# Designing a minibinder for a Nocardia helix-turn-helix protein

The target is a helix-turn-helix protein from Nocardia.

Target sequence: MSDLQLPTLAEFVRGRRALPTESAPSGMSRQHLATAIHSSVGYIAKIEQGDARSPSAGVLDALSNVFGLDHDERAHLFRLAGQSVPNPETATEPTVLQPTLDALAPHPAAAVDHCGNILAANDAFDRAFPEARASGNTVHWLFTNPFARLVVEEWEREASLAVAQLRHYAADIRDPEPLRRLIDGLSSRPDFRRLWTAERVAARRPNPTMRLRDARTGTVYTIRIEEFVATGHGGAPRMLIGLLPGSNTTESQ

Starting binder sequence: MKKKTTKEVLEFVKNSGHGVEIIRPSSDDEELSEEYLKILAKALLGFSDELAKEFEKEFGIKISS

Predicted complex (target, then binder):
């Protein structure tokens, strides 16, 4: 088992409290945080030790405000505490995804779960991301496969986002073992360790585009990423589409 | 013809009751093309036949055309 931590409420609070700021270059003390959220040092310690059961929404809101969390980070905090945003029922069966992905040709498209496992992909995806479907996991491919750094032009940016999204979705995972195996399998890699321990969380791409290099020709091109998520269902698929150059997304006039 | 802006489309899907959300980084409220709306509808079909049909009706498009 690696020394890398799974995303837990305890780890999140400890990590955010320890972040340097201008007013607190060594991070915030437990006493400072307790005062800021109108709580006790003992309660903060209990949270950070994993001993606090279901902090109230009020406590979570106060933590969100003190840490300056954005929408995605706040949602992550609530999910870690066991308070997920309510979601209407319906889940899409994974077995219907392949025909949909095929219909999206010529655009690379794939369905992935919250751990980054590739549930389905079309032929265009295989051409854009060599060996990714065969590897079975987008994050593992990104860090271990030589094609990843070859075809992903802005690898550092994309790897940072992939890790932040993995952390974001991890709060919805009921069975932590697949995530633990993924993290342990990557834990010896300095770039993965660095990005994971940065503890960034993101549900959204800050930039919708991704620059790729064609592995055969070396030609650089840009795709536009669209992401569809089934909300409220751990392990439910995310669908990703990379719109090829020349696709019109807006009315031209 | 119905207004087919980014905001209206994303809100329609999110508020549809089918548990699907389109995660979009852009904040600009652009009018979306018919070509793009068809791509979105095709993707939505992978999640829910009913959502895709509601989307087609709401925005006046058909996947097969």
């Amino acid at each position: 088992m690696s020394d890398l931590q799974l995303p837990t409420l305890a780890e999140f609070v400890r990590g955010r409290r320890a972040l340097p700021t201008e007013s607190a270059p060594s991070g915030m003390s437990r006493q400072h945080l307790a005062t800021a959220i109108h709580s006790s040092v003992g309660y903060i310690a209990k949270i950070e030790q994993g001993d606090a059961r279901s902090p109230s929404a009020g406590v979570l809101d106060a933590l969100s405000n003190v840490f300056g969390l954005d929408h995605d980070e706040r949602a992550h905090l609530f999910r870690l505490a066991g308070q997920s945003v309510p979601n209407p029922e319906t889940a899409t069966e994974p077995t219907v995804l392949q025909p949909t992905l095929d219909a999206l040709a010529p655009h690379p498209a794939a369905a992935v779960d919250h751990c980054g496992n590739i549930l389905a992909a079309n032929d265009a995806f295989d051409r854009a991301f060599p060996e990714a479907r065969a590897s079975g996991n987008t994050v593992h491919w990104l860090f271990t496969n030589p094609f990843a750094r070859l075809v992903v032009e802005e690898w550092e940016r994309e790897a940072s986002l992939a890790v932040a999204q993995l952390r974001h979705y991890a709060a919805d995972i009921r069975d932590p073992e697949p995530l633990r195996r993924l993290i342990d399998g990557l834990s010896s890699r300095p770039d993965f360790r660095r990005l994971w321990t940065a503890e960034r969380v993101a549900a959204r791409r800050p930039n919708p585009t991704m620059r790729l290099r064609d592995a055969r020709t070396g030609t650089v091109y840009t795709i536009r990423i669209e992401e569809f998520v089934a909300t409220g269902h751990g392990g439910a698929p995310r669908m990703l589409i990379g719109l090829l150059p020349g696709s019109n997304t807006t009315e031209s006039q | 013809m119905k207004k087919k802006t980014t905001k209206e489309v994303l809100e329609f899907v999110k508020n549809s009751g089918h548990g699907v959300e389109i995660i979009r980084p852009s904040s600009d409220d652009e009018e979306l093309s018919e070509e793009y709306l068809k791509i979105l509808a095709k993707a939505l079909l992978g999640f829910s036949d009913e959502l895709a049909k509601e989307f087609e009706k709401e925005f006046g498009i058909k996947i097969s055309s």

All structures and binding outcomes here are computed predictions, and none has been measured.

## The binder's strand and its surroundings

Trial 1. What does P25A, in the loop after the binder's strand, do?

Result: Predicted binding is essentially unchanged, and the starting binder remains the parent sequence. Proline rests against target P208, while alanine also reaches R205 and N207 without evident benefit.

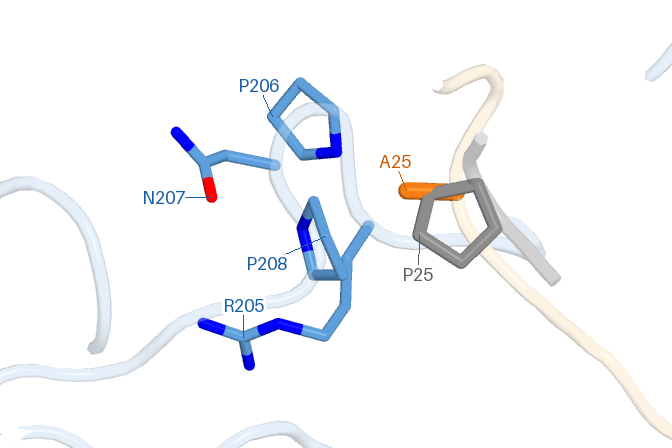
P25A, with the old side chain in gray, the new one in orange and target R205, P206, N207 and P208 in blue. Throughout, dashed lines are the polar contacts of just the one model drawn; the description keeps to bonds found in a majority of the models.

Trial 2. How do the strand substitutions E21S and I22V fare with L45E in helix 2?

Result: Predicted affinity falls sharply. Binder position 21 keeps its backbone hydrogen bond with target V229, position 22 still meets F228, and position 45 still only grazes T100. These contacts do not explain so large a loss, and no substitution can be singled out.

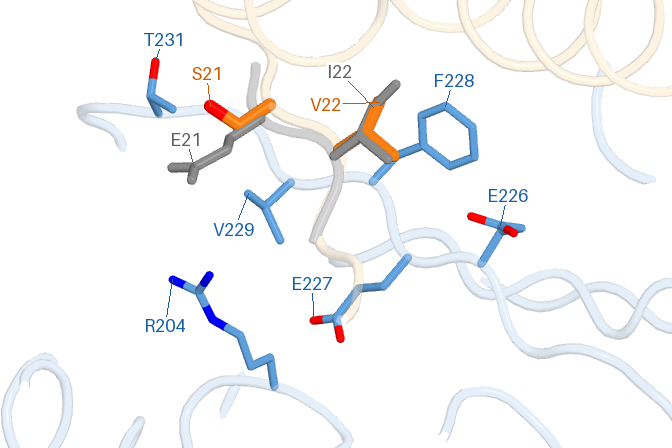
E21S and I22V beside target E227, F228, V229 and T231.

Trial 3. What happens with I22S alone?

Result: Predicted binding is greatly reduced. Serine still touches target F228, but the binder shifts and its loop loses contacts with target P208, T250 and E251. A bulky hydrophobic side chain probably holds the strand against the aromatic ring, which would also fit the trial containing the smaller valine.

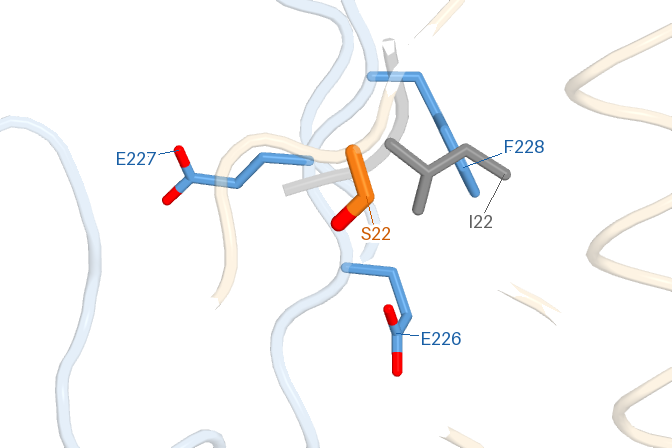
I22S beside target E226, E227 and F228.

## Helix 1 and the connecting loop

Trial 4. Does V13I, in the binder's helix 1, matter?

Result: Predicted affinity stays about level, so the substitution is not kept. Neither side chain makes a lasting contact with the target.

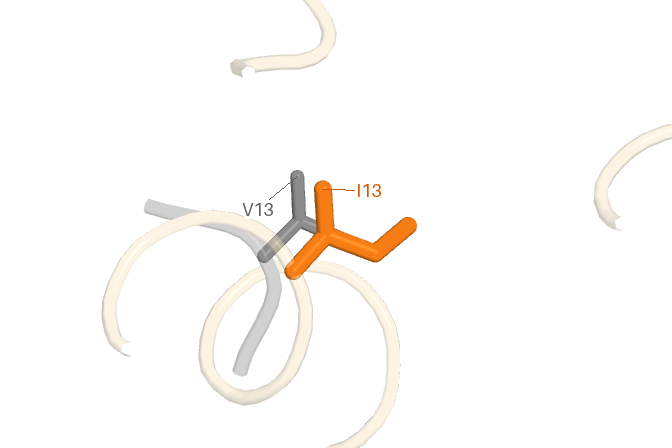
V13I, with no target residue near enough to draw.

Trial 5. What follows from S33P, in the loop before helix 2?

Result: Predicted affinity falls. Serine hydrogen-bonds to the backbone of target N248 and T249, whereas proline only leans on N248. Binder E30 and E31 also lose their hold on target T250 and E251. Proline has neither a hydroxyl nor a backbone NH to donate, which may explain the loss.

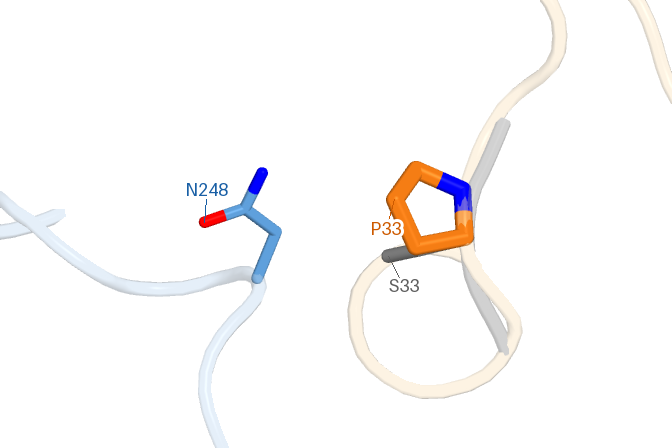
S33P near target N248, with the old binder laid onto the new pose.

## Helix 2 and the target's strands

Trial 6. What is the effect of R24S in the loop with I39V and L40Y in helix 2?

Result: Predicted affinity rises, and this design becomes the parent sequence. Binder R24 forms a salt bridge with target E226 but sits near the like-charged R224; serine hydrogen-bonds to E226 without that repulsion. Valine at binder position 39 extends the contact from target L243 to H107 and I241. Tyrosine at position 40 keeps leucine's contact with target F228 and adds a hydrogen bond to E226.

Target R224 now takes a hydrogen bond from binder S26 and a salt bridge from binder E30, while loop contacts with target T250 and E251 disappear. Any of the substitutions could contribute to the gain.

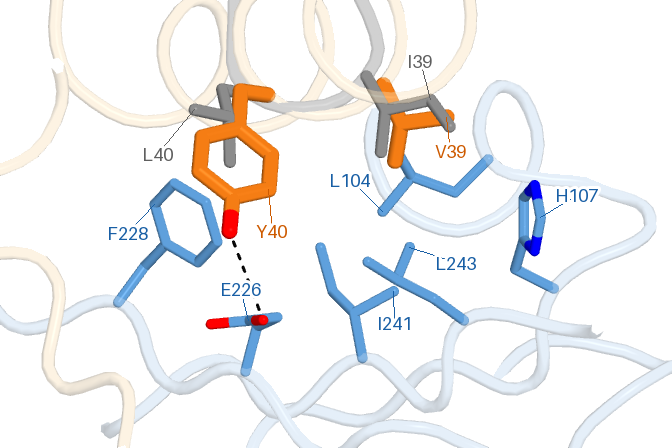
I39V and L40Y among target H107, E226, F228, I241 and L243.

Trial 7. How does S33A in the loop fare with K42Q and F47L in helix 2?

Result: Predicted binding is reduced. Binder A33 loses serine's hydrogen bond to target N248, while binder Q42 sits more closely against target A103 and L104 than lysine does. Binder F47 spans target F228, V229, A230 and M239, but leucine reaches only M239. The lost coverage is a plausible cause, though it is not isolated here.

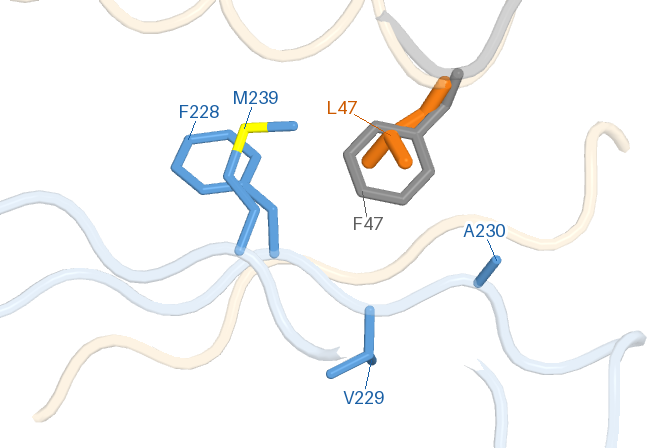
F47L beside target F228, V229, A230 and M239.

Trial 8. What about E30D and L32V in the loop with A43N in helix 2?

Result: There is a large fall in predicted affinity. The shorter binder D30 loses the salt bridge to target R224, and position 32 has no stable contact either way. Binder A43 lies against target F228, and asparagine also reaches M239 and I241. Burying a polar amide among these hydrophobic groups may be costly, as may losing the salt bridge.

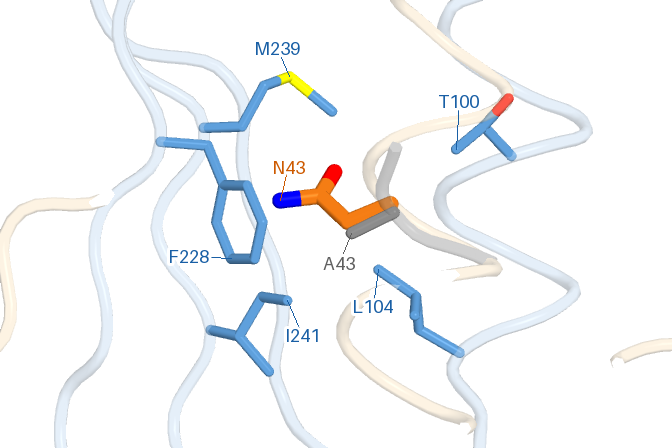
A43N among target F228, M239 and I241.

## Around target P208, R224 and E226

Trial 9. What does the loop substitution P25A do in the current parent sequence?

Result: Predicted binding is improved, and P25A joins the parent sequence. Both proline and alanine touch target R205, N207 and P208, so the contacts offer no explanation. The same substitution is neutral in trial 1; perhaps a freer backbone helps only once the neighboring loop has changed.

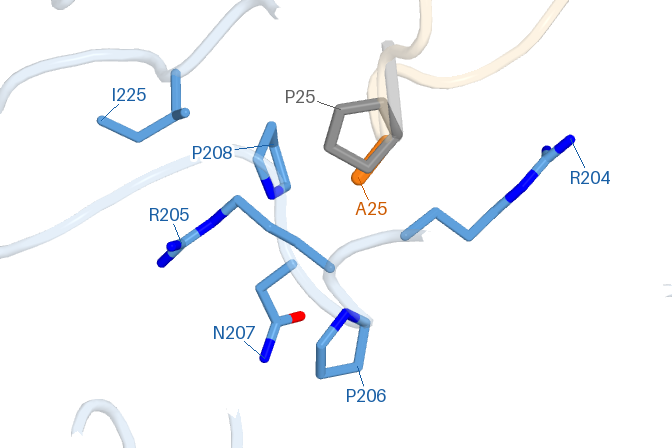
P25A beside target R204, R205, N207 and P208.

Trial 10. What happens when Y40L restores the original residue in helix 2?

Result: Predicted affinity holds roughly steady, and the parent sequence keeps Y40. Leucine still contacts target E226 and F228. It cannot make tyrosine's hydrogen bond to E226, but binder Y36 now makes one, possibly compensating.

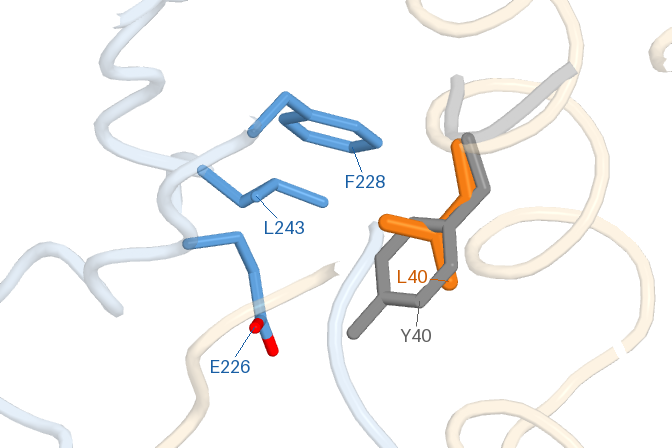
Y40L beside target E226, F228 and L243.

Trial 11. How does the binder respond to S26A in the loop?

Result: Predicted binding is about the same, and S26 stays. Alanine gives up the hydrogen bond to target R224, while binder E35 gains one to target S247. The serine's bond appears dispensable.

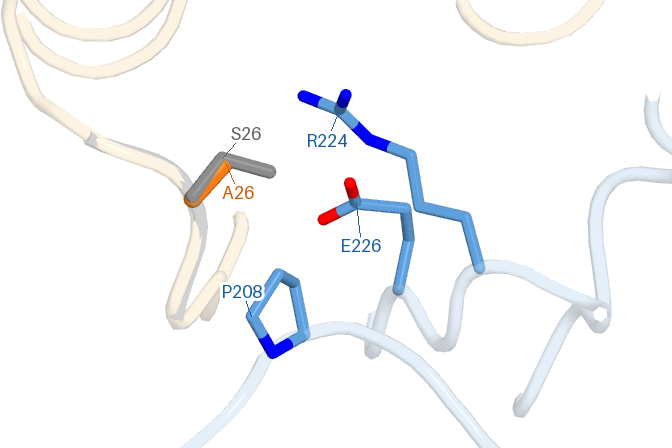
S26A near target P208, R224 and E226.

## The binder's tail

Trial 12. Does K62T, near the binder's C-terminus, make a difference?

Result: Predicted affinity hardly moves, leaving the parent sequence as it is. Neither lysine nor threonine engages the target consistently.

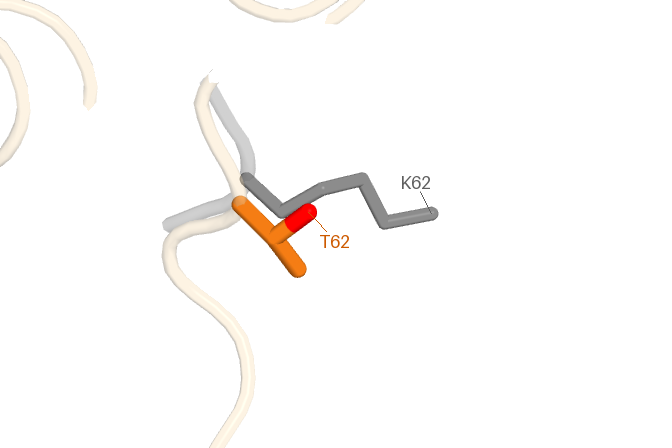
K62T, with no target residue near enough to draw.

## The surface around target F228 and L243

Trial 13. What comes of V20A in the strand with Y36A and Y40L in helix 2?

Result: Predicted affinity falls steeply. Binder A36 loses most of tyrosine's contact with target L243, L40 lacks the hydrogen bond to target E226, and F47 loses target M239. Binder position 20 only brushes target V229 and T231 either way. Since Y40L alone is neutral, the loss probably involves Y36A, V20A or the combination, which leaves neither tyrosine available to bond with E226.

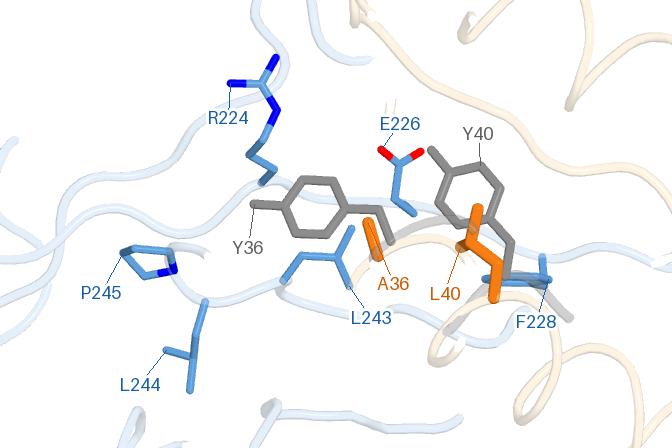
Y36A and Y40L beside target E226, F228 and L243.

Trial 14. What does F47Q, in helix 2, do by itself?

Result: Predicted binding is reduced. Phenylalanine covers target F228, V229, A230 and M239, whereas glutamine scarcely reaches M239. Along with the trial containing F47L, this suggests that the nonpolar patch suits a broad aromatic side chain.

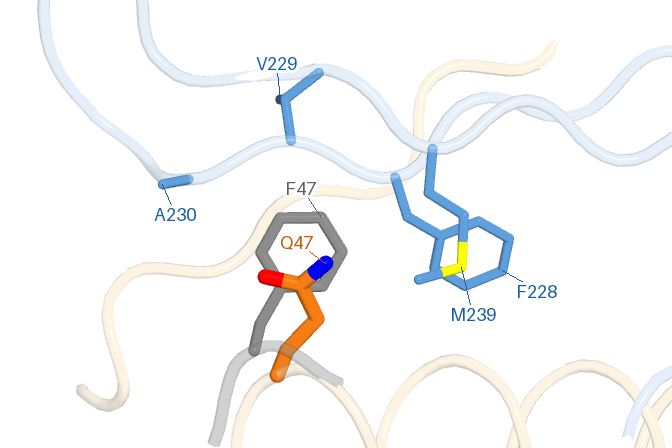
F47Q beside target F228, V229, A230 and M239.

Trial 15. How does V20A in the strand fare with V39S and L44W in helix 2?

Result: Predicted binding is greatly reduced, and the binder cannot be placed reliably, so its new contacts are unknown. In the parent sequence, V39 sits against target H107, I241 and L243, and L44 against F228. Serine may weaken a hydrophobic contact and tryptophan may crowd F228. V20A, shared with trial 13, could also contribute.

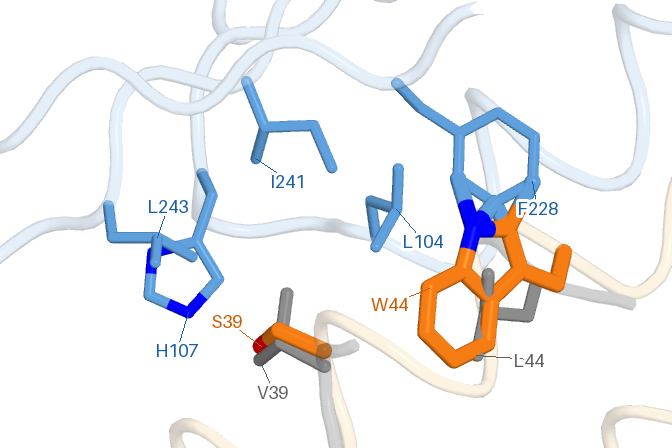
V39S and L44W with target H107, F228, I241 and L243.

## The edges of the interface

Trial 16. What is the effect of S24H and S26G in the loop with K42T in helix 2?

Result: Predicted binding is essentially unchanged, and the parent sequence stands. Histidine preserves serine's hydrogen bond to target E226, glycine loses the bond to target R224, and threonine fits more closely than lysine against target A103 and L104. These positions seem tolerant, although opposing effects could cancel.

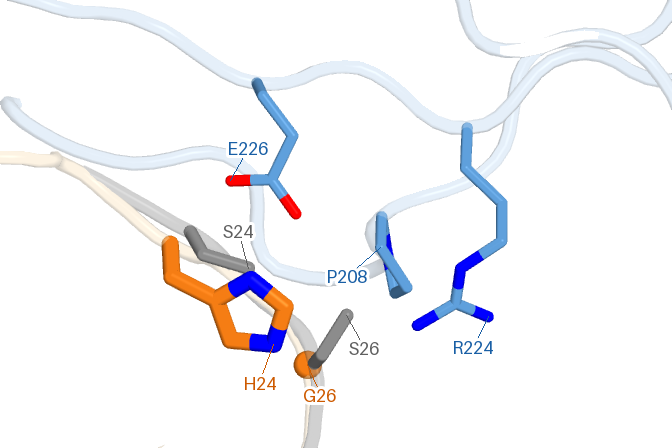
S24H and S26G near target P208, R224 and E226.

## The interface as a whole

The best design by predicted binding carries R24S, P25A, I39V and L40Y.

Final binder sequence: MKKKTTKEVLEFVKNSGHGVEIISASSDDEELSEEYLKVYAKALLGFSDELAKEFEKEFGIKISS

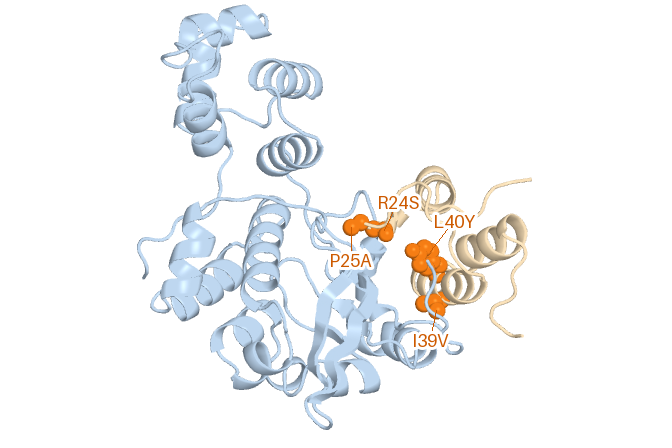
The final complex, with the target in pale blue, the binder in pale orange and side chains that differ from the start as orange spheres.

The predictions favor a binder whose backbone at G19, E21 and I23 pairs with target T231, V229 and E227, and whose hydrophobic side chains surround target F228. On the binder, that means bulky I22, aromatic F47, and tyrosine or leucine at position 40. Small A43, aliphatic L44, and Y36 and V39 against target L243 also appear suitable, though that evidence comes only from combined substitutions.

In the loop, the predictions favor serine or histidine at binder position 24 to hydrogen-bond with target E226, alanine at 25 in the changed loop, and possibly E30 to pair with target R224. They argue against polar replacements at 22 or 47 and, in the starting design, proline at 33. More tentatively, they advise avoiding polar side chains at 39 or 43, tryptophan at 44, and trimming 20 or 36 to alanine.